# Reading a nanobody interface on a phage macro domain

The surface covered here is made mostly of loops, with a short helical stretch beside them. It belongs to a macro domain-containing protein from an unclassified Caudoviricetes phage, and the binder is a nanobody.

Target sequence: MILKHERLSYKRGLVGNEIFMFTANSTIRANGNLVMGAGCAKSVRDFYQGIDKQFGDKIVNLQEFNTTFVKWKEQWIGAFQTKLHWQKESPLYLVRDGVEKLTRIANERPQWIFHLPCPAVNHGGQSVDDVLPLLEQLPNNVIVYSDK

Starting nanobody: QVQLQESGGGLVQAGGSLRLSCAASGGTFSLQQMAWFRQAPGKAREFAAGILIGYGSTDYEDSVKGRFTISRDNAKNTMYLQMNSLKPEDTAVYYCAAPSPNVIILGGVAKYFAYWGKGTQVTVSS

Predicted complex (target, then binder):
């Protein structure tokens, strides 16, 4: 993976083969929408209107949710699961499982660039020092963003 | 695949008690929620009670609050519903349900639950 010491901005737009990712819980509201109420998830919801419903519809039908993607208009947007309940801390096993899946996806698509905020650290309650070693297996077409 | 098996249904007089069980098996890793739904004759399947497995939090439909208690034995992967002060309107088929692994459903909306048992009949005589 490539580490950048800055915060990922969803406002800068995408070049053709780039994918914005956000860190996600797996809590589905009564209306079927994924809870995307804070942090990078809220930024994605605010910028990509209706995407919380698209993720909710997809997630409830998956056999296993740890990393998944939806197509919003002509752009792919990815969810990297770091939480179960949106109010609780991020267990490190979710980061490990998500990294394993993203590694396979990114290796299969070497021309694509994945932009991932450092998982589990802010609202997830994990230290950067505990999370970064788990991310080392990610291919170099995955850019991880950490402002510390 | 997750498999759910209910037991404990039967005939009981109004004011009586009954305890339902739901055993989960087959890929039960990462289940985070289980719930009881019930379906009275001619009605839609409705949420009765739910439990978040890791957190232990419970939720109840208003008509059963204070009468029904949901609990779980984590070692046995078994959920229970203790039903007290039973009324004829509690007569229904009771279903155990769970969403996909690692998913939590707010609001007890049945169509978002992926796994269902076959149901157990509860009949409350007046």
């Amino acid at each position: 993976m490539i580490l950048k010491h800055e915060r990922l901005s969803y406002k800068r737009g995408l070049v053709g083969n780039e994918i914005f990712m956000f860190t996600a819980n797996s809590t589905i509201r009564a209306n079927g929408n994924l809870v995307m109420g804070a942090g990078c998830a809220k930024s994605v919801r605010d910028f990509y209107q209706g995407i919380d419903k698209q993720f909710g519809d997809k997630i409830v039908n998956l056999q296993e949710f740890n990393t998944t993607f939806v197509k919003w208009k002509e752009q792919w947007i990815g969810a990297f699961q770091t939480k179960l309940h949106w109010q609780k801390e991020s267990p490190l096993y979710l980061v490990r499982d998500g990294v394993e899946k993203l590694t396979r996806i990114a290796n299969e698509r070497p021309q694509w660039i994945f932009h991932l905020p450092c998982p589990a650290v802010n609202h997830g309650g994990q230290s950067v020092d505990d999370v970064l070693p788990l991310l080392e297996q990610l291919p170099n077409n995955v850019i991880v963003y950490s402002d510390k | 695949q997750v498999q759910l098996q209910e037991s404990g249904g039967g005939l009981v007089q109004a004011g009586g008690s009954l305890r339902l069980s739901c055993a989960a098996s087959g890929g039960t890793f990462s289940l985070q929620q289980m719930a009881w739904f019930r379906q009275a004759p001619g009605k839609a399947r409705e949420f009765a009670a739910g439990i978040l497995i890791g957190y232990g939090s419970t939720d109840y439909e208003d008509s059963v609050k204070g009468r029904f208690t949901i609990s779980r034995d984590n070692a046995k992967n078994t959920m229970y519903l203790q039903m007290n002060s039973l009324k004829p309107e509690d007569t229904a088929v009771y279903y155990c349900a769970a969403p996909s692994p690692n998913v939590i459903i707010l609001g007890g909306v049945a169509k978002y639950f992926a796994y269902w048992g076959k149901g157990t009949q509860v009949t409350v005589s007046s």

Numbering runs sequentially along each chain and follows no antibody scheme. The nanobody's CDR3 lies along the target loop from S26 to A30 and reaches the helix at I59 and V60, while CDR1 and CDR2 meet target L84, H85 and K88.

Every structure here is a prediction, and every effect on binding is computed from those structures, not measured. Each mutant is compared with the reference, the best design so far.

## The K88 edge and the CDR3 contacts

What happens when Y55I and V103I are made together? Binder Y55, in CDR2, rests against target H85 and K88, and V103, in CDR3, against target I59. The pair is predicted to be harmless, with no gain to justify keeping it. I55 touches the same partners as the tyrosine, and I103 adds target Q63, so isoleucine seems an adequate substitute at both sites.

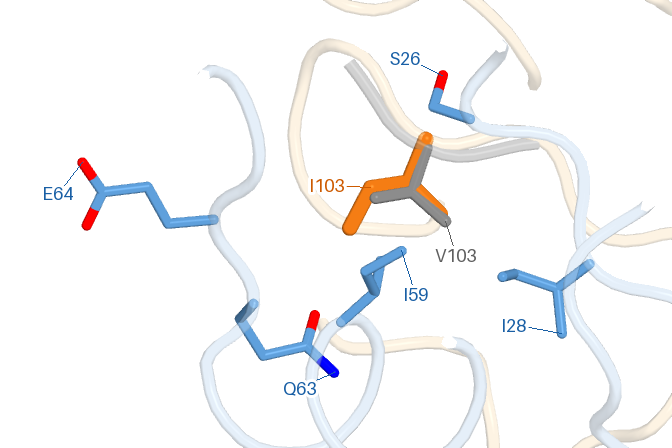
V103I near target I59 and Q63, with the old side chain gray, the new one orange and target residues blue. The close-ups each come from a single predicted structure, whose polar contacts are dashed; a bond that most other predictions lack is treated as absent in the text.

How does the nanobody respond to Y55K, S100N and L106Y? Besides the tyrosine at target H85 and K88, these replace S100, which hydrogen-bonds to the backbone of target V60 and L62, and L106, which lies against target T27, I28 and R29. Predicted binding is far weaker, and no reliable complex emerges. A lysine facing K88 or a bulky ring on the loop could be responsible, but the effects cannot be separated.

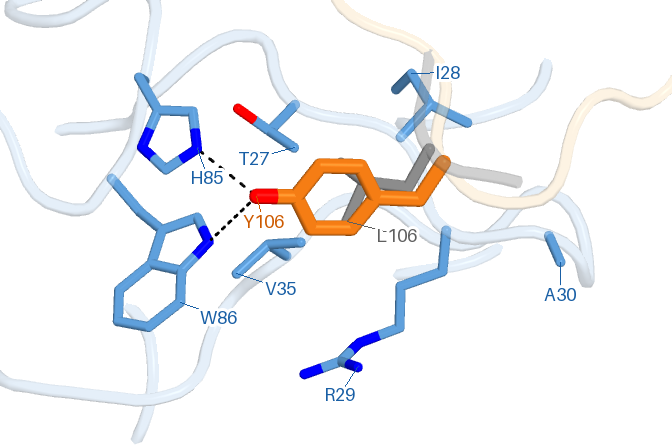
L106Y beside target T27, I28 and R29.

What about Y55N, V103T and Y112E? Binder Y55 and V103 again meet target H85, K88 and I59, while Y112, in CDR3, covers target G32 and V60. By the model, this mutant is much less likely to bind, and its position on the target is uncertain. All three substitutions make the surface more polar, which may cost nonpolar packing.

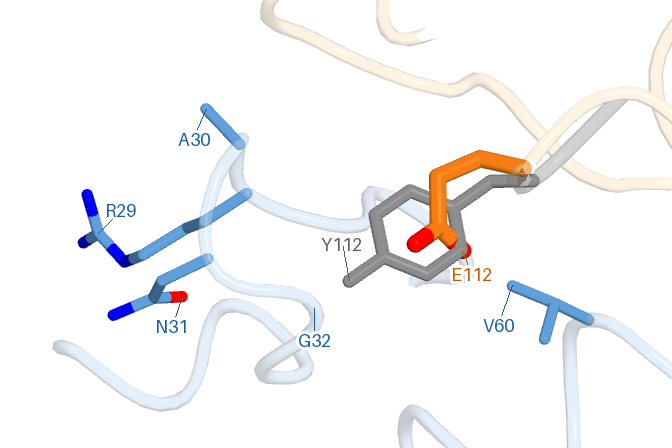
Y112E laid onto the reference's pose, near target G32 and V60.

Can Y112I alone fill the place of the ring on target G32 and V60? The predicted effect is negative. Isoleucine keeps V60 but misses G32, and binder V103 and I105 lose their contacts with target I59 and I28. Glycine leaves the backbone exposed, and a flat ring probably covers it better than a short, branched side chain.

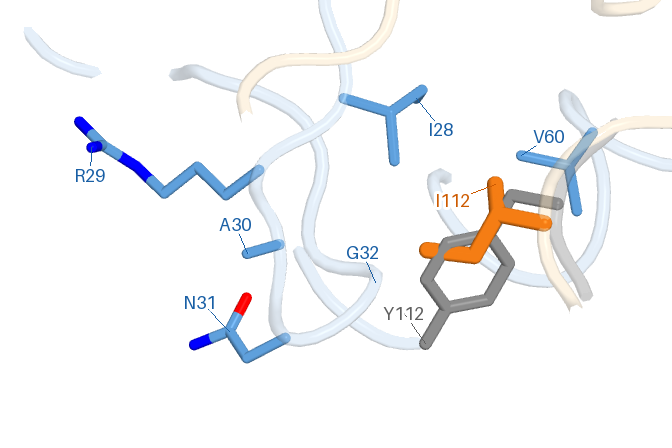
Y112I near target G32 and V60.

What does Y55D do, putting an acid where the ring meets target H85 and K88? Predicted binding is about the same, and the reference stays. The aspartate gives up the ring's packing and forms a salt bridge with K88, an exchange that appears roughly even.

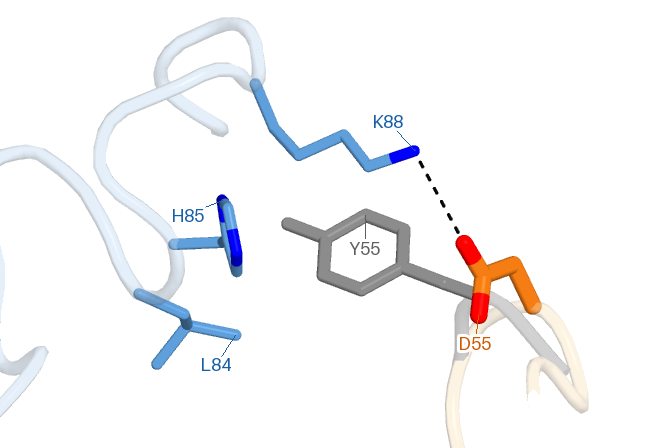
Y55D beside target H85 and K88.

How do Q32L, I105Y and L106R fare together? Binder Q32, in CDR1, touches target L84, I105 sits on target I28, and L106 spans target T27 to R29. The result is a large predicted loss, with no trustworthy pose to inspect. Arginine near target R29 might be repelled, or the tyrosine might crowd I28, but neither idea is tested alone.

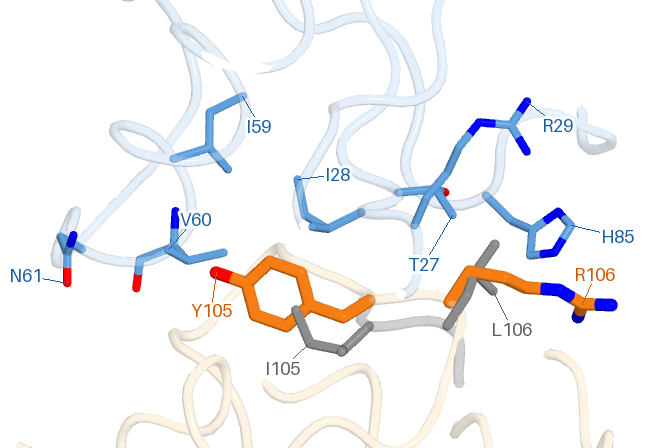
L106R and I105Y laid onto the reference's pose, near target T27, I28 and R29.

And L106M, replacing only the leucine that lies on target T27 to R29 and bonds to I28 through its backbone? The model finds binding essentially unchanged, so leucine stays. Methionine preserves both the packing and the backbone bond, as might be expected of a flexible nonpolar side chain of similar size.

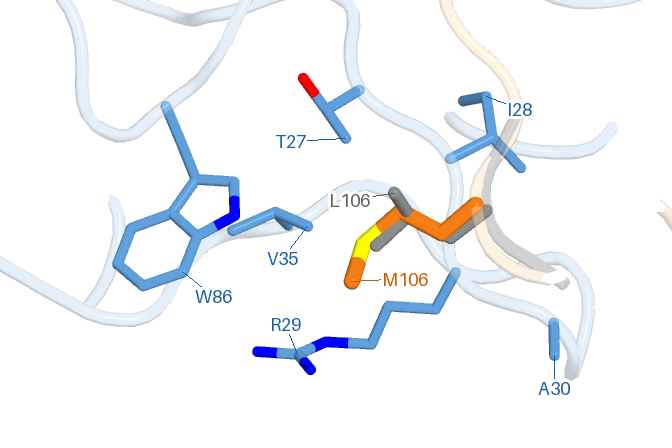
L106M along target T27, I28 and R29.

## The F65 patch and the G32 surface

What follows from N102W? Binder N102, in CDR3, touches target L84 and makes a backbone hydrogen bond to target S26. This substitution is predicted to be helpful, and the mutant becomes the reference. Tryptophan retains the S26 bond, lies against target Q63, E64 and F65, and hydrogen-bonds to the backbone of Q63. Its large ring probably buries a patch that asparagine cannot reach.

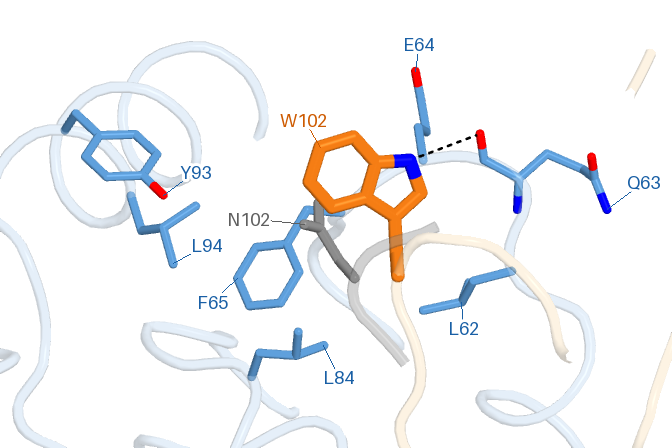
N102W beside target Q63, E64, F65 and L84.

What do S57D and Y112F do to this reference? Binder S57, in CDR2, has no consistent partner, while Y112 covers target G32 and V60 and here also hydrogen-bonds to the G32 backbone. Predicted binding is stronger, and both substitutions are carried forward. D57 forms a salt bridge with target K88, while F112 loses the hydrogen bond but packs against target N31, G32 and V60. The hydroxyl seems dispensable, though either substitution could account for the gain.

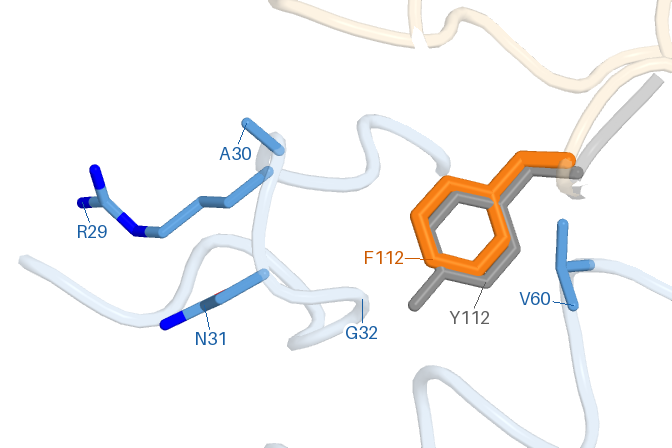
Y112F near target N31, G32 and V60.

## The S26 loop and the L84 to K88 segment

Where do W102N and I104V lead? In the current reference, W102 touches target F65 and L84. Binder I104 pairs its backbone with target S26 and I28, and its side chain meets T27, L84 and H85. The mutant is less likely to bind, by the model. N102 loses F65, and V104 loses L84 and H85, so both appear to cover less of the target despite keeping their backbone bonds.

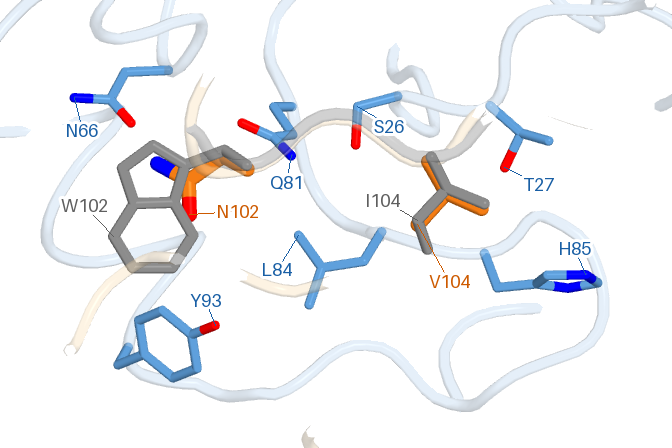
I104V and W102N near target S26, T27, L84 and H85.

What of I104V by itself, removing a single carbon from the side chain that meets target T27, L84 and H85? This too is a predicted loss. The backbone pairing survives, but valine touches only T27, and binder Y55 loses target H85. The extra length of isoleucine seems to link the two target loops.

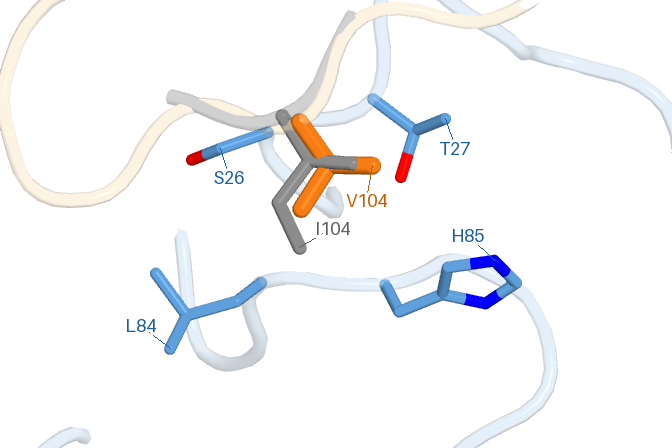
I104V among target S26, T27, L84 and H85.

How does the interface take Y55R, G107D and Y115F? Binder Y55 lies on target H85 and K88. In CDR3, G107 just grazes target A30, and Y115 hydrogen-bonds to target Q63. The predicted effect is strongly negative, and the model cannot place the nanobody with confidence. A positive charge near K88, a side chain where glycine had none and a missing hydroxyl are all possible causes.

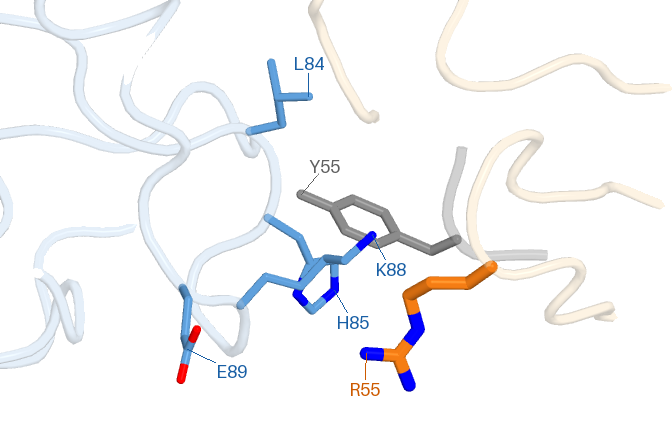
Y55R near target H85, K88 and E89.

What comes of D57Y with V103I, replacing the acid paired with target K88 and the valine on target I59? Predicted binding is weaker. Y57 finds no lasting contact, while I103 keeps I59 and adds target S26. Binder S100 and W102 also lose their contacts with target V60 and L84. Since V103I was part of a neutral pair earlier, the missing salt bridge is the likelier cause.

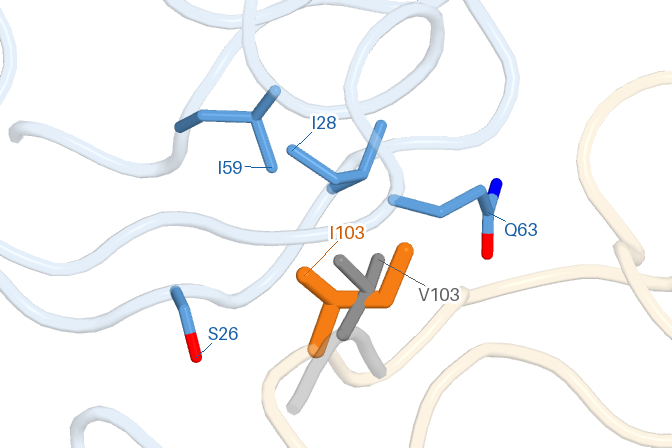
V103I near target S26 and I59.

Is I104P compatible with a site that pairs with the backbone of target S26 and I28 and touches T27, L84 and H85? It is predicted to be very harmful. Proline keeps the packing partners and the I28 bond, but the S26 bond disappears, as does the contact of binder Y55 with target H85. Proline has no amide hydrogen to donate, which suggests that this backbone pairing is central to the interface.

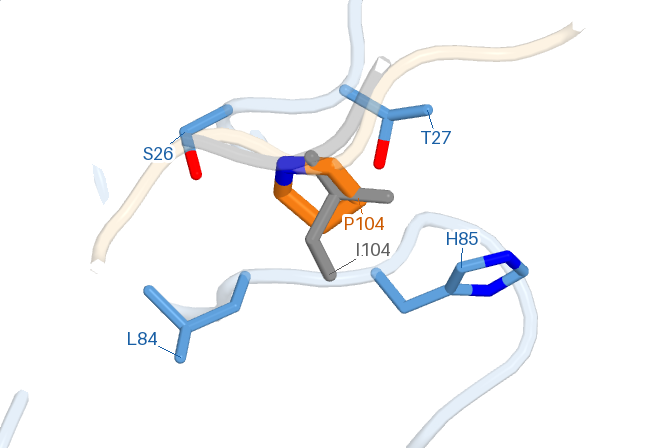
I104P beside target S26, T27, L84 and H85.

## The Q63 region and the flanks of CDR3

What is the effect of L52F and P101E? Binder L52, in CDR2, rests on target H85, and P101, in CDR3, on target Q63. The model makes this mutant less likely to bind. F52 has no stable partner, and E101 only brushes target L84. Binder W102 trades L84 for target L62 and Q63, while the D57 salt bridge and the S100 bond to target V60 vanish. The interface seems to shift, though which substitution moves it is unclear.

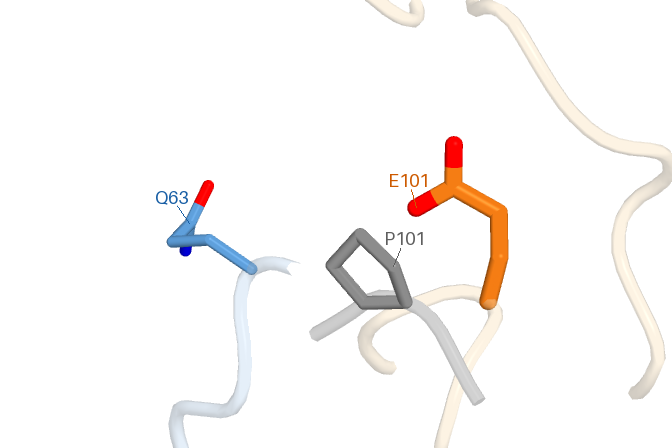
P101E beside target Q63.

How do the larger side chains of D57E and L106W sit? Binder D57 pairs with target K88, and L106 touches target T27 and R29 while bonding to the I28 backbone. Together they give a large predicted loss. E57 keeps the charge but not the salt bridge. W106 leaves T27, reaches target V35 and W86, and adds a backbone bond to A30. New contacts evidently need not help, and these do not explain the size of the drop.

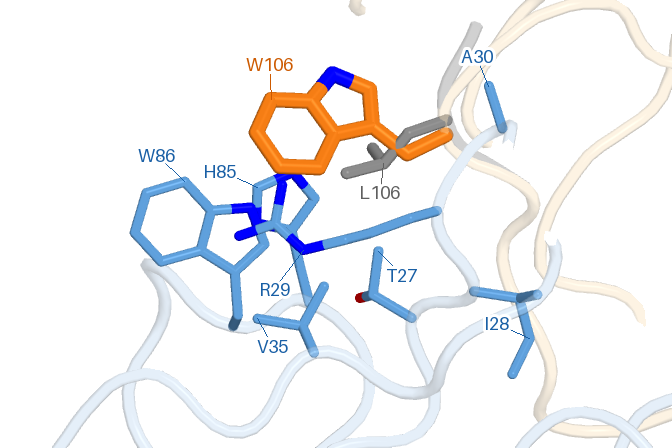
L106W among target T27, R29, A30, V35 and W86.

What happens with Q32N, S100Y and P101K? Binder Q32 touches target L84, S100 hydrogen-bonds to the backbone of target V60, and P101 lies on target Q63. The predicted effect is positive, and all three enter the reference. N32 stays on L84, K101 makes only glancing contact with it, and Y100 spreads across target N61, L62 and Q63. Binder V103 moves from target I59 to V60, while Y55 loses target H85 and L106 loses target R29. The new ring is a plausible source of the gain, but no mutant isolates it.

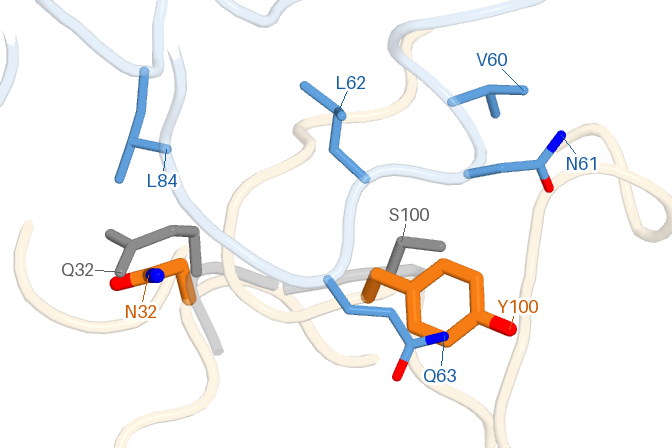
S100Y and Q32N near target N61, L62, Q63 and L84.

What does F112T do where the phenyl ring covers target G32 and V60? Predicted binding is much weaker, so phenylalanine stays. Threonine touches V60 but not G32, as isoleucine did before, supporting the inference that this surface needs a broad ring.

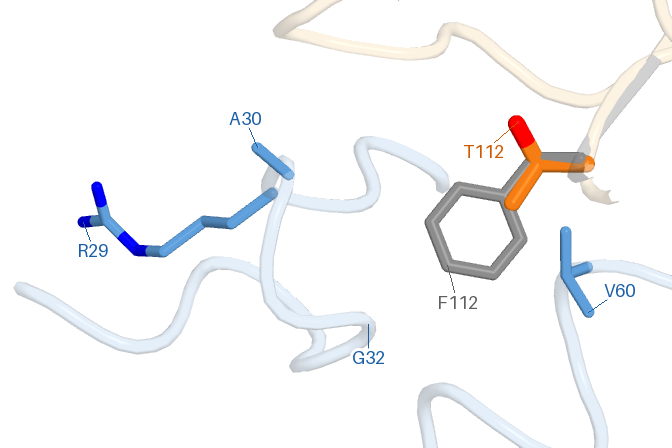
F112T near target G32 and V60.

## The whole interface

The best design carries Q32N, S57D, S100Y, P101K, N102W and Y112F. Its modelled interface is confident, and it is far more likely to bind than the starting nanobody, by the model.

Final nanobody: QVQLQESGGGLVQAGGSLRLSCAASGGTFSLNQMAWFRQAPGKAREFAAGILIGYGDTDYEDSVKGRFTISRDNAKNTMYLQMNSLKPEDTAVYYCAAPYKWVIILGGVAKFFAYWGKGTQVTVSS

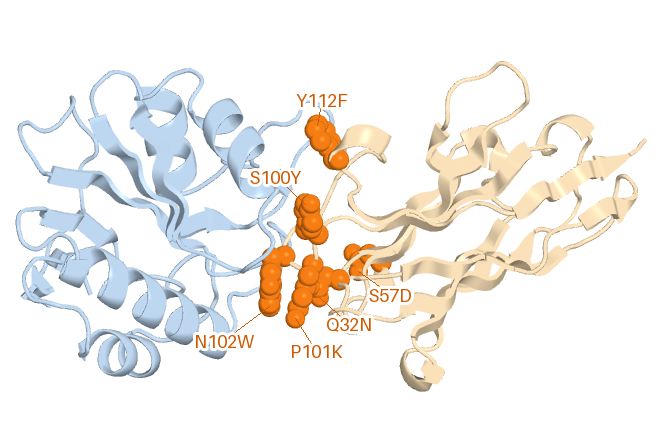
The final complex, with the target pale blue, the binder pale orange and side chains that differ from the start as orange spheres.

The predictions favor a CDR3 whose backbone pairs with target S26 and I28 through binder positions 102, 104 and 106. Position 104 does best with isoleucine, which reaches target L84 and H85. Position 106 accepts leucine or methionine, and small or medium nonpolar residues at 103, 105 and 109 cover target V60, I28 and A30.

Around this core, the model favors aromatic rings: tryptophan at 102 against target F65, phenylalanine or tyrosine at 112 over target G32 and V60 and, less certainly, tyrosine at 100 along target N61 to Q63. Aspartate at 57 appears to suit target K88, while position 55 tolerates tyrosine, isoleucine or aspartate.

The clearest things to avoid, by these predictions, are proline or valine at 104 and short, branched side chains at 112. Positive charge at 55, bulky or charged residues at 106 and replacements for D57 also call for caution, although they appear only in combination with other substitutions.